A binder for this site on the B12-binding domain containing protein of Heliomicrobium modesticaldum faced a mixed surface. The target's helices presented greasy methionine, leucine and phenylalanine side chains among acids and amides, and burying such polar groups is costly unless something replaces the water around them.

Target sequence: MNRINVAQEHYCSAATQMIMAQLYPFVFSGPSKNRRLVATSVSGELHEIGIRMVADFLEMDGWDTYYLGASTPAANVVQALRDNNAQVLALSATMTFHVRNVEDMIRVVRAAKDVGNVKIMVGGYPFNIEKDLWRQVGADAYAADALAAVDTANRLVTGE

Starting minibinder, 64 residues: MSRARRRVIRQIRELYDDVEDYRDQLEEWRRERPNQGADRTDKMSDILEPYLDVLEDALDELER

The predicted pose of the binder on its target:
């Protein structure tokens, strides 16, 4: 791989971090509604604006959100769910070959007896183009975008 | 066009699309929640717009 490719990868990653850092002061709402969500992507993307947007919109709606880096191992996701007493796990995948990673993640989370009942919401391109895929991977819900993710997370917690 | 150049274009296009989507969903958030933080979502959009301009210019140069 030549030096140009590496430099451009760092540029997009750096730009993503700058954008997110500039948005940060405006994302927080007032008092928490005492709802907690962990968000992560199973994809190895260097700029993960999509799943971070979900976390930001949930923060703006009063949730406490905990974004984990891309490609976080399932055991670390389980620990984050535990440590934060999370009610919802949001998982995204960008590519169809990542769907198996989502299914594997859900299986590990479900098997952990102290967090196995957490509500799991999935999103991303593969789930947008194949209607029933979210059910096949064992998720509780699907959200097409960040706005839908806010409504879906609230419904998952209320049971409605 | 070289493999390296195509990869760079793809990465910048993906970032542009993500930033644009964020901006567009902020607009929809504002429409759905007119009494909740319209000022803050306007400021967030103002932050995103210059990045869209810069990324579009970069794509135009690379695709020339």
């Amino acid at each position: 791989m030549n030096r140009i490719n590496v430099a451009q990868e760092h540029y997009c990653s750096a730009a993503t971090q700058m954008i997110m850092a500039q948005l940060y002061p405006f994302v927080f709402s007032g008092p928490s509604k005492n709802r907690r969500l962990v968000a992560t992507s199973v994809s190895g993307e260097l700029h993960e604006i999509g799943i971070r947007m979900v976390a930001d919109f949930l923060e703006m709606d009063g949730w406490d959100t905990y974004y984990l880096g891309a490609s976080t191992p399932a055991a670390n996701v389980v620990q984050a769910l535990r440590d934060n007493n999370a009610q919802v796990l949001a998982l995204s995948a960008t590519m169809t070959f990542h769907v198996r990673n989502v299914e594997d993640m859900i299986r590990v989370v479900r098997a952990a007896k102290d967090v196995g009942n957490v509500k799991i919401m999935v999103g991303g391109y593969p789930f947008n183009i194949e209607k029933d895929l979210w059910r096949q991977v064992g998720a509780d819900a699907y959200a097409a975008d960040a706005l839908a993710a806010v409504d879906t997370a609230n419904r998952l917690v209320t049971g409605e | 066009m070289s493999r390296a150049r195509r990869r760079v274009i793809r990465q910048i296009r993906e970032l542009y699309d993500d930033v644009e989507d964020y901006r567009d969903q902020l607009e929809e958030w504002r429409r759905e929640r007119p009494n909740q933080g319209a000022d803050r979502t306007d400021k967030m959009s103002d932050i995103l717009e210059p990045y869209l301009d810069v990324l579009e210019d970069a794509l135009d140069e690379l695709e020339r």

Nothing was measured experimentally; all structures and binding effects were computational predictions. Each mutant was built on the best design so far, the parent sequence, and its edits were carried forward only if it did better.

## Mutant 1: M44W

With M44W, the predicted interaction lost a great deal of strength against the parent sequence. Binder Met44, on the second helix, had nestled among target Leu23, Phe26 and Met60. Tryptophan hydrogen-bonded to the Phe26 backbone but kept only the Met60 packing, suggesting that a rigid ring fitted poorly where a flexible chain had sat.

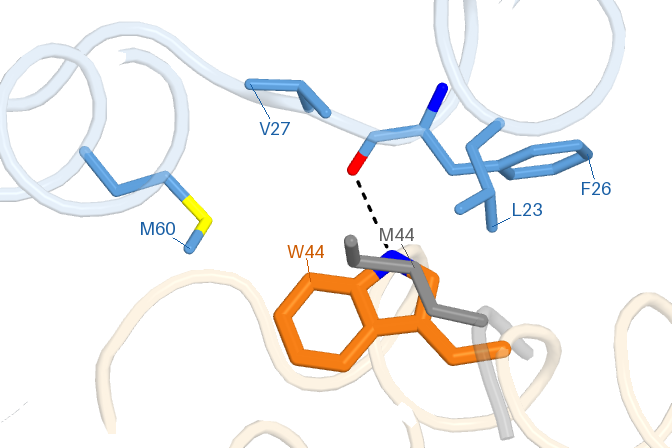
M44W beside target Leu23, Phe26 and Met60, with the old side chain gray, the new one orange and target residues blue. In every panel, a dashed line is a polar contact in that particular model; the description keeps to bonds found in a majority of the models.

## Mutant 2: L26I

The modelled interface for L26I was likely worse than that of the parent sequence. Both isomers touched target Phe57 from the binder's first helix, so the contacts did not explain the loss.

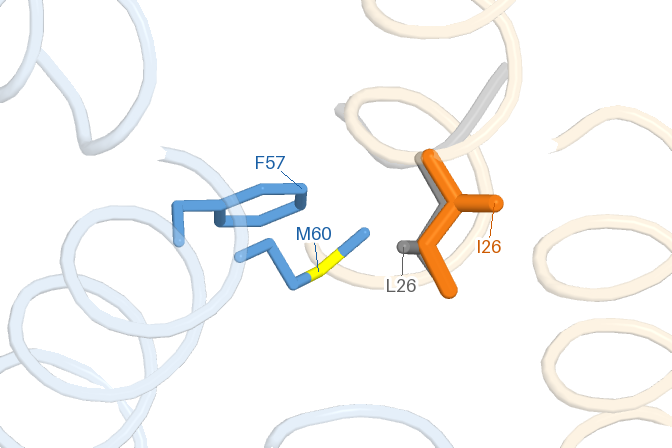
L26I near target Phe57 and Met60.

## Mutant 3: I12Y+L15A+E32R

Predicted binding after I12Y+L15A+E32R remained comparable. Binder Tyr12 reached target Cys12 and the Gln8 backbone, and binder Arg32 formed a salt bridge with target Asp151. Alanine, however, gave up the leucine's packing against target Cys12 and His47. Gains and losses may have cancelled.

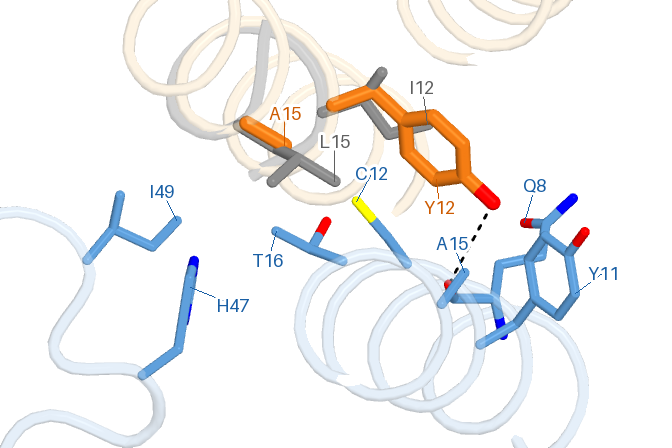
I12Y+L15A near target Gln8, Cys12 and His47.

## Mutant 4: Y22I+R40F+K43L

For Y22I+R40F+K43L, predicted affinity declined sharply, and the binder could not be placed reliably. In the parent sequence, binder Tyr22 had lain among target Met20, Leu23, Met53 and Phe57 while hydrogen-bonding to Asp56, and binder Arg40 and Lys43 had covered target Phe26. No single edit could be blamed.

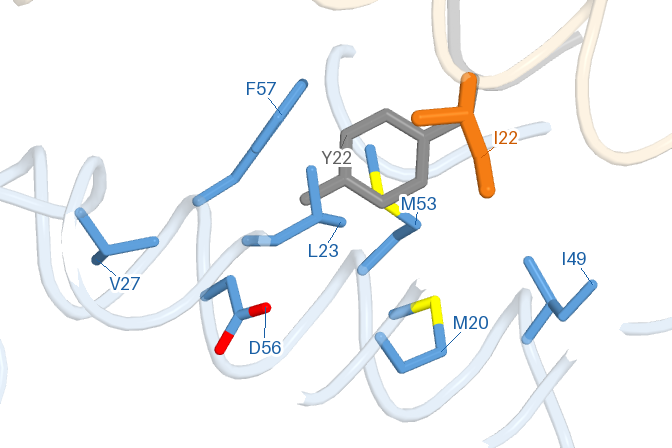
The Y22I site, with target Leu23, Met53, Asp56 and Phe57.

## Mutant 5: Y22S+W29F+Y51M

Per the model, Y22S+W29F+Y51M probably impaired recognition severely. Of its predecessor's target partners, binder Ser22 kept only Met53. Binder Phe29 lost target Asp61, binder Met51 lost target Gln22, and the whole binder shifted. The smaller side chains presumably left the interface underfilled.

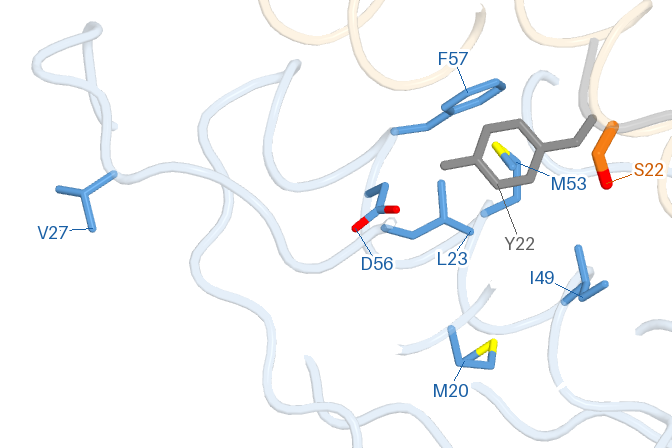
Y22S near target Met53, Asp56 and Phe57.

## Mutant 6: R40Y

R40Y made the computed interaction much weaker. The tyrosine, on the second helix, still touched target Phe26 and Met60 but traded a hydrogen bond to the target backbone for one to Asp56. Binder Met44 lost its hold on target Phe26 and Met60, so the ring may have crowded out a useful neighbor.

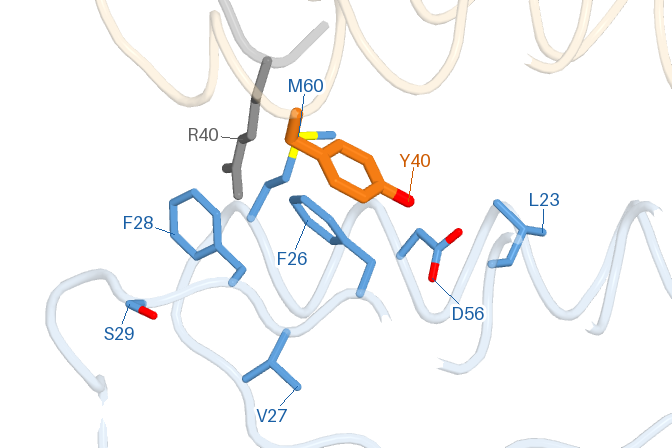
R40Y near target Phe26, Asp56 and Met60.

## Mutant 7: Q25N

Q25N gave a modelled interface that was likely poorer than before. Binder Gln25 had hydrogen-bonded to the backbone of target Ala146 and Leu147. Asparagine stayed against target Met53 and Phe57 but lost those bonds, probably because it was one carbon too short.

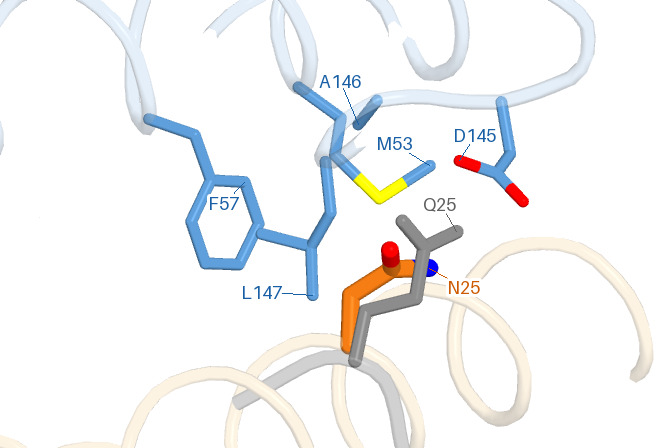
Q25N near target Met53, Phe57, Ala146 and Leu147.

## Mutant 8: Y51H

Predicted binding improved after Y51H, and this mutant became the parent sequence. Like the tyrosine, binder His51 touched target Ile19 and hydrogen-bonded to Gln22, but its other packing moved from target Gln22 to Met18. The smaller ring may have sat more comfortably against this target helix.

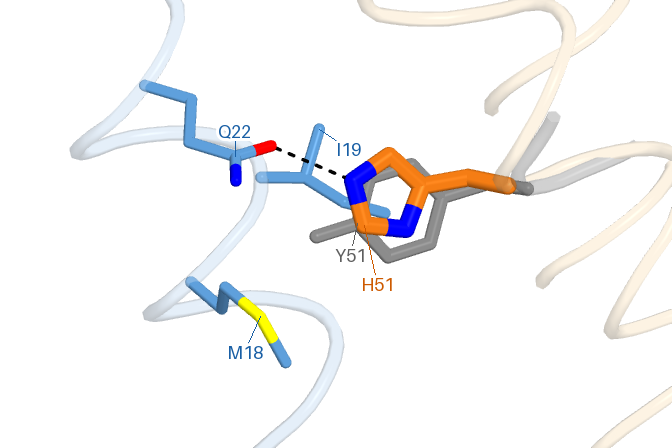
Y51H near target Met18, Ile19 and Gln22.

## Mutant 9: L26P

For L26P, expected affinity fell steeply, and no dependable binding arrangement emerged. Binder Leu26 had rested on target Phe57. Proline lacks the backbone hydrogen that a helix needs, so it probably distorted the stretch carrying binder Tyr22, Gln25 and Trp29.

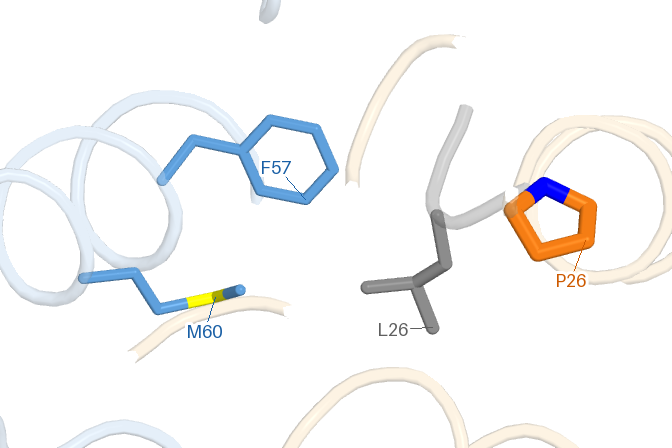
L26P laid onto the earlier design's pose, near target Phe57 and Met60.

## Mutant 10: Q25Y+L26V+W29M

The model suggested that Q25Y+L26V+W29M badly damaged recognition. The binder shifted, and its Tyr25 bonded to the backbone of target Phe57 instead of Ala146 and Leu147. Binder Val26 found no lasting partner, and Met29 only grazed the surface, whereas tryptophan had spanned target Phe57, Met60, Asp61 and Leu147.

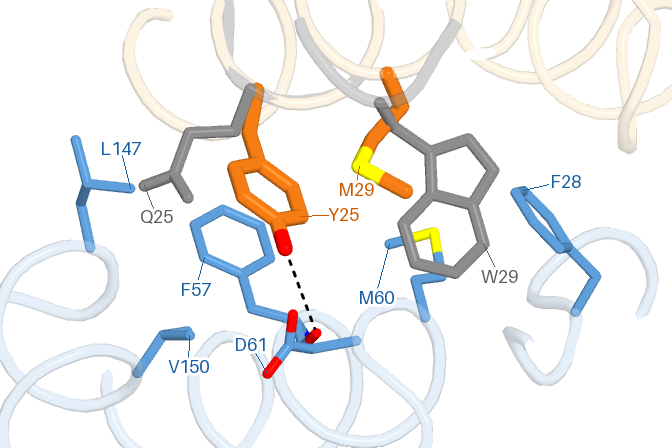
Q25Y+W29M near target Phe57, Met60 and Leu147, with the old binder laid onto the new pose.

## Mutant 11: R7A+E14L+Y22R

The predicted interaction of R7A+E14L+Y22R was far weaker than that of the parent sequence. Binder positions 7 and 14 had little contact before or after. Binder Arg22 touched target Gly50 and Met53 but abandoned Leu23, Asp56 and Phe57. Losing the aromatic ring was the likeliest cause, though it was not tested alone.

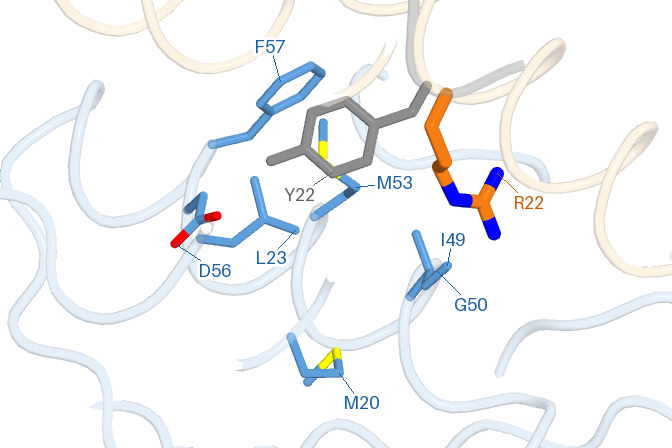
Y22R near target Gly50, Met53, Asp56 and Phe57.

## Mutant 12: V8L+L15F+D18N

With V8L+L15F+D18N, the computed interface was likely worse. Binder Leu8 stayed on target Gln8, and binder Phe15 spread onto target Ala15, Thr16 and Ile19. Meanwhile, binder Asn18 lost the aspartate's hydrogen bond to target His47, and binder Arg33 lost its salt bridge with target Asp151. The extra packing apparently did not compensate.

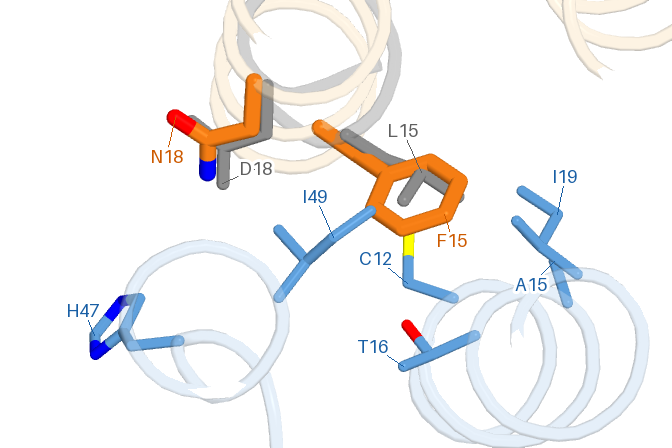
L15F+D18N near target Cys12, Ile19, His47 and Ile49.

## Mutant 13: H51L

After H51L, modelled binding stayed about the same. Leucine gave up the hydrogen bond to target Gln22 and settled against Ala15, Thr16 and Ile19. This hinted that histidine's advantage over tyrosine had come more from size than from polarity.

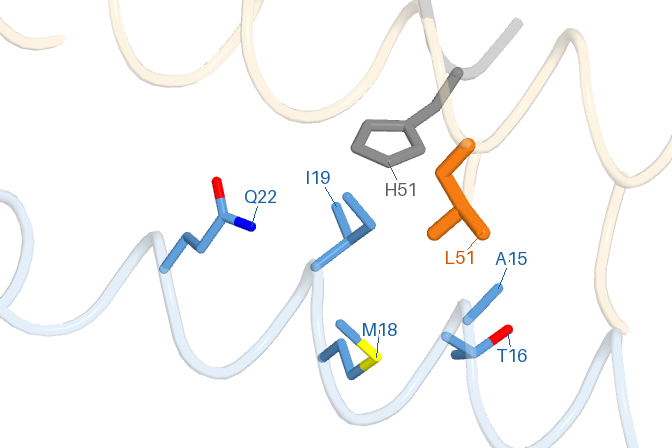
H51L near target Ala15, Thr16, Ile19 and Gln22.

## Mutant 14: V8S+Q11K+A58Q

For V8S+Q11K+A58Q, predicted affinity improved, and all three edits joined the parent sequence. Binder Ser8 exchanged valine's packing on target Gln8 for hydrogen bonds to Glu9 and the Asn5 backbone. Binder Lys11 formed a salt bridge with target Glu9, where glutamine had touched target Leu46. Binder Gln58 bonded to target Gln8 and touched Cys12, which alanine had not reached. Polar partners seemed to suit this polar end of the site, although no edit was isolated.

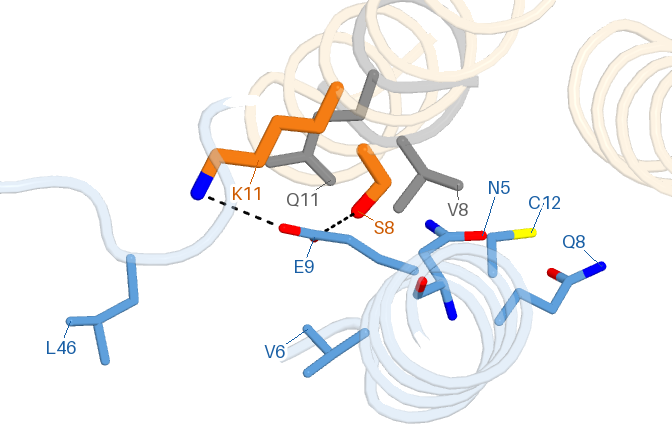
V8S+Q11K near target Asn5, Gln8, Glu9 and Leu46.

## Mutant 15: D18G

According to the model, D18G probably left recognition intact. Binder Asp18 had leaned on target Ile49, which glycine hardly reached. That meeting of an acid and a hydrocarbon had apparently been worth little.

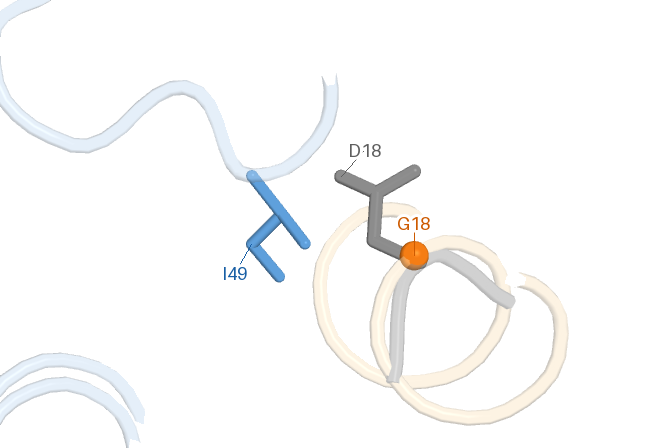
D18G beside target Ile49.

## Mutant 16: G37H

G37H kept the predicted strength of the parent sequence. The glycine, in the binder's connecting loop, had made no persistent contact, and histidine merely brushed target Met60.

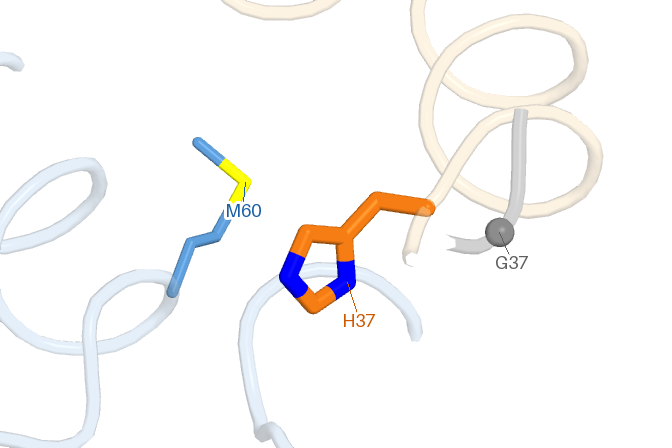
G37H beside target Met60.

## Mutant 17: R40I+L48A+L62N

The modelled interface for R40I+L48A+L62N was likely much worse. Binder Ile40 added greasy contacts with target Leu23 and Val27 but lost arginine's hydrogen bonds to the backbone of target Phe26 and Met60. Binder Ala48 fell short of target Leu23, and binder Asn62 swapped packing on target Asn5 and Gln8 for a hydrogen bond to the latter. Any of these could have contributed.

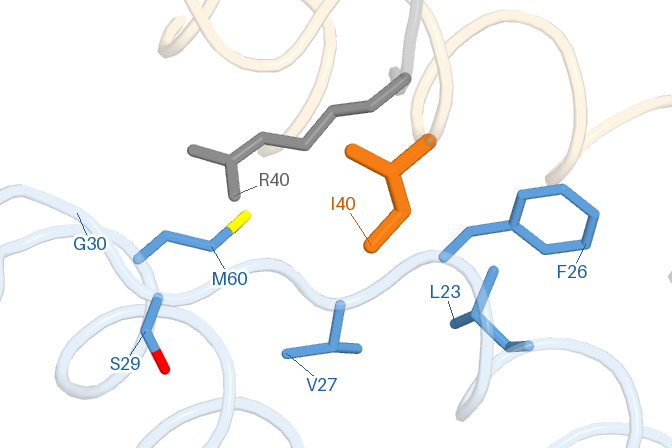
R40I near target Leu23, Phe26, Val27 and Met60.

## Mutant 18: Q36Y

Computed binding after Q36Y was essentially unchanged. This binder loop position went from having no regular partner to hydrogen-bonding with the backbone of target Met60. Competition from water may have limited the bond's value.

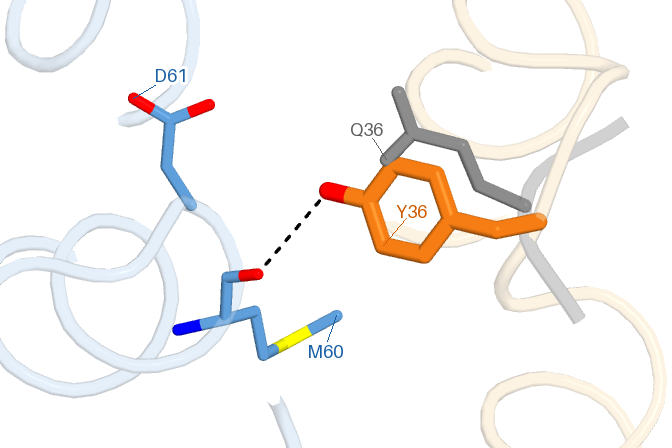
Q36Y near target Met60 and Asp61.

## Mutant 19: V54F

For V54F, expected affinity held steady. Binder Val54 had only skimmed target Tyr11, while phenylalanine lay against both Tyr11 and Cys12. The contacts did not show why this brought no gain.

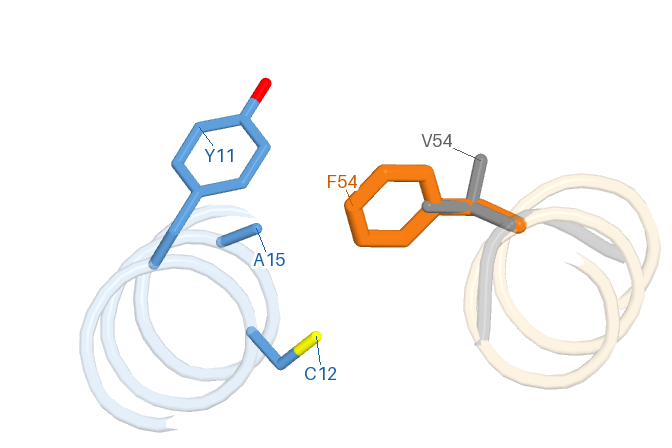
V54F near target Tyr11, Cys12 and Ala15.

## What the target wanted

The best design was mutant 14, which carried V8S+Q11K+Y51H+A58Q relative to the start. It was predicted to bind better than the starting minibinder, with a confidently modelled interface.

Final sequence: MSRARRRSIRKIRELYDDVEDYRDQLEEWRRERPNQGADRTDKMSDILEPHLDVLEDQLDELER

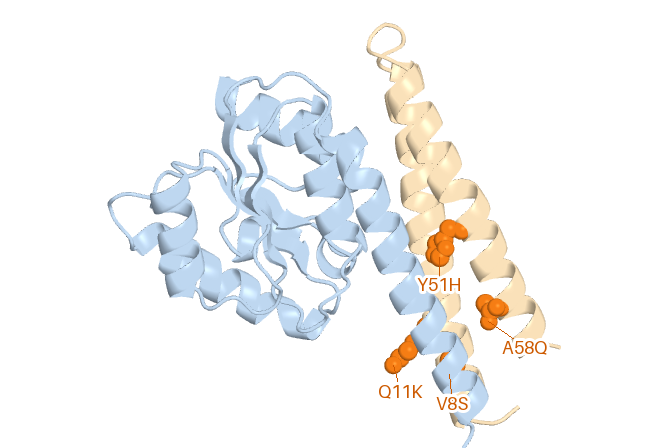
The final complex, with the target pale blue, the binder pale orange and side chains changed from the start as orange spheres.

The predictions favored keeping the binder's core over target Leu23, Phe26, Met53, Phe57 and Met60. Single edits supported leucine at binder position 26, flexible methionine at 44, and long polar side chains that reached the target backbone, namely Gln25 and Arg40. Combined edits pointed less directly to binder Tyr22, with its hydroxyl on target Asp56, and to the broad ring of binder Trp29.

Gains came away from that core. The predictions favored histidine or leucine over tyrosine at binder position 51, and the binder trio of Ser8, Lys11 and Gln58 facing target Asn5, Gln8 and Glu9. Binder positions 18, 36, 37 and 54 tolerated the changes tried alone there, without benefit. The predictions argued against proline in the first helix, a shorter amide at 25, bulky rings at 40 or 44, and combinations that removed the binder's central aromatic residues.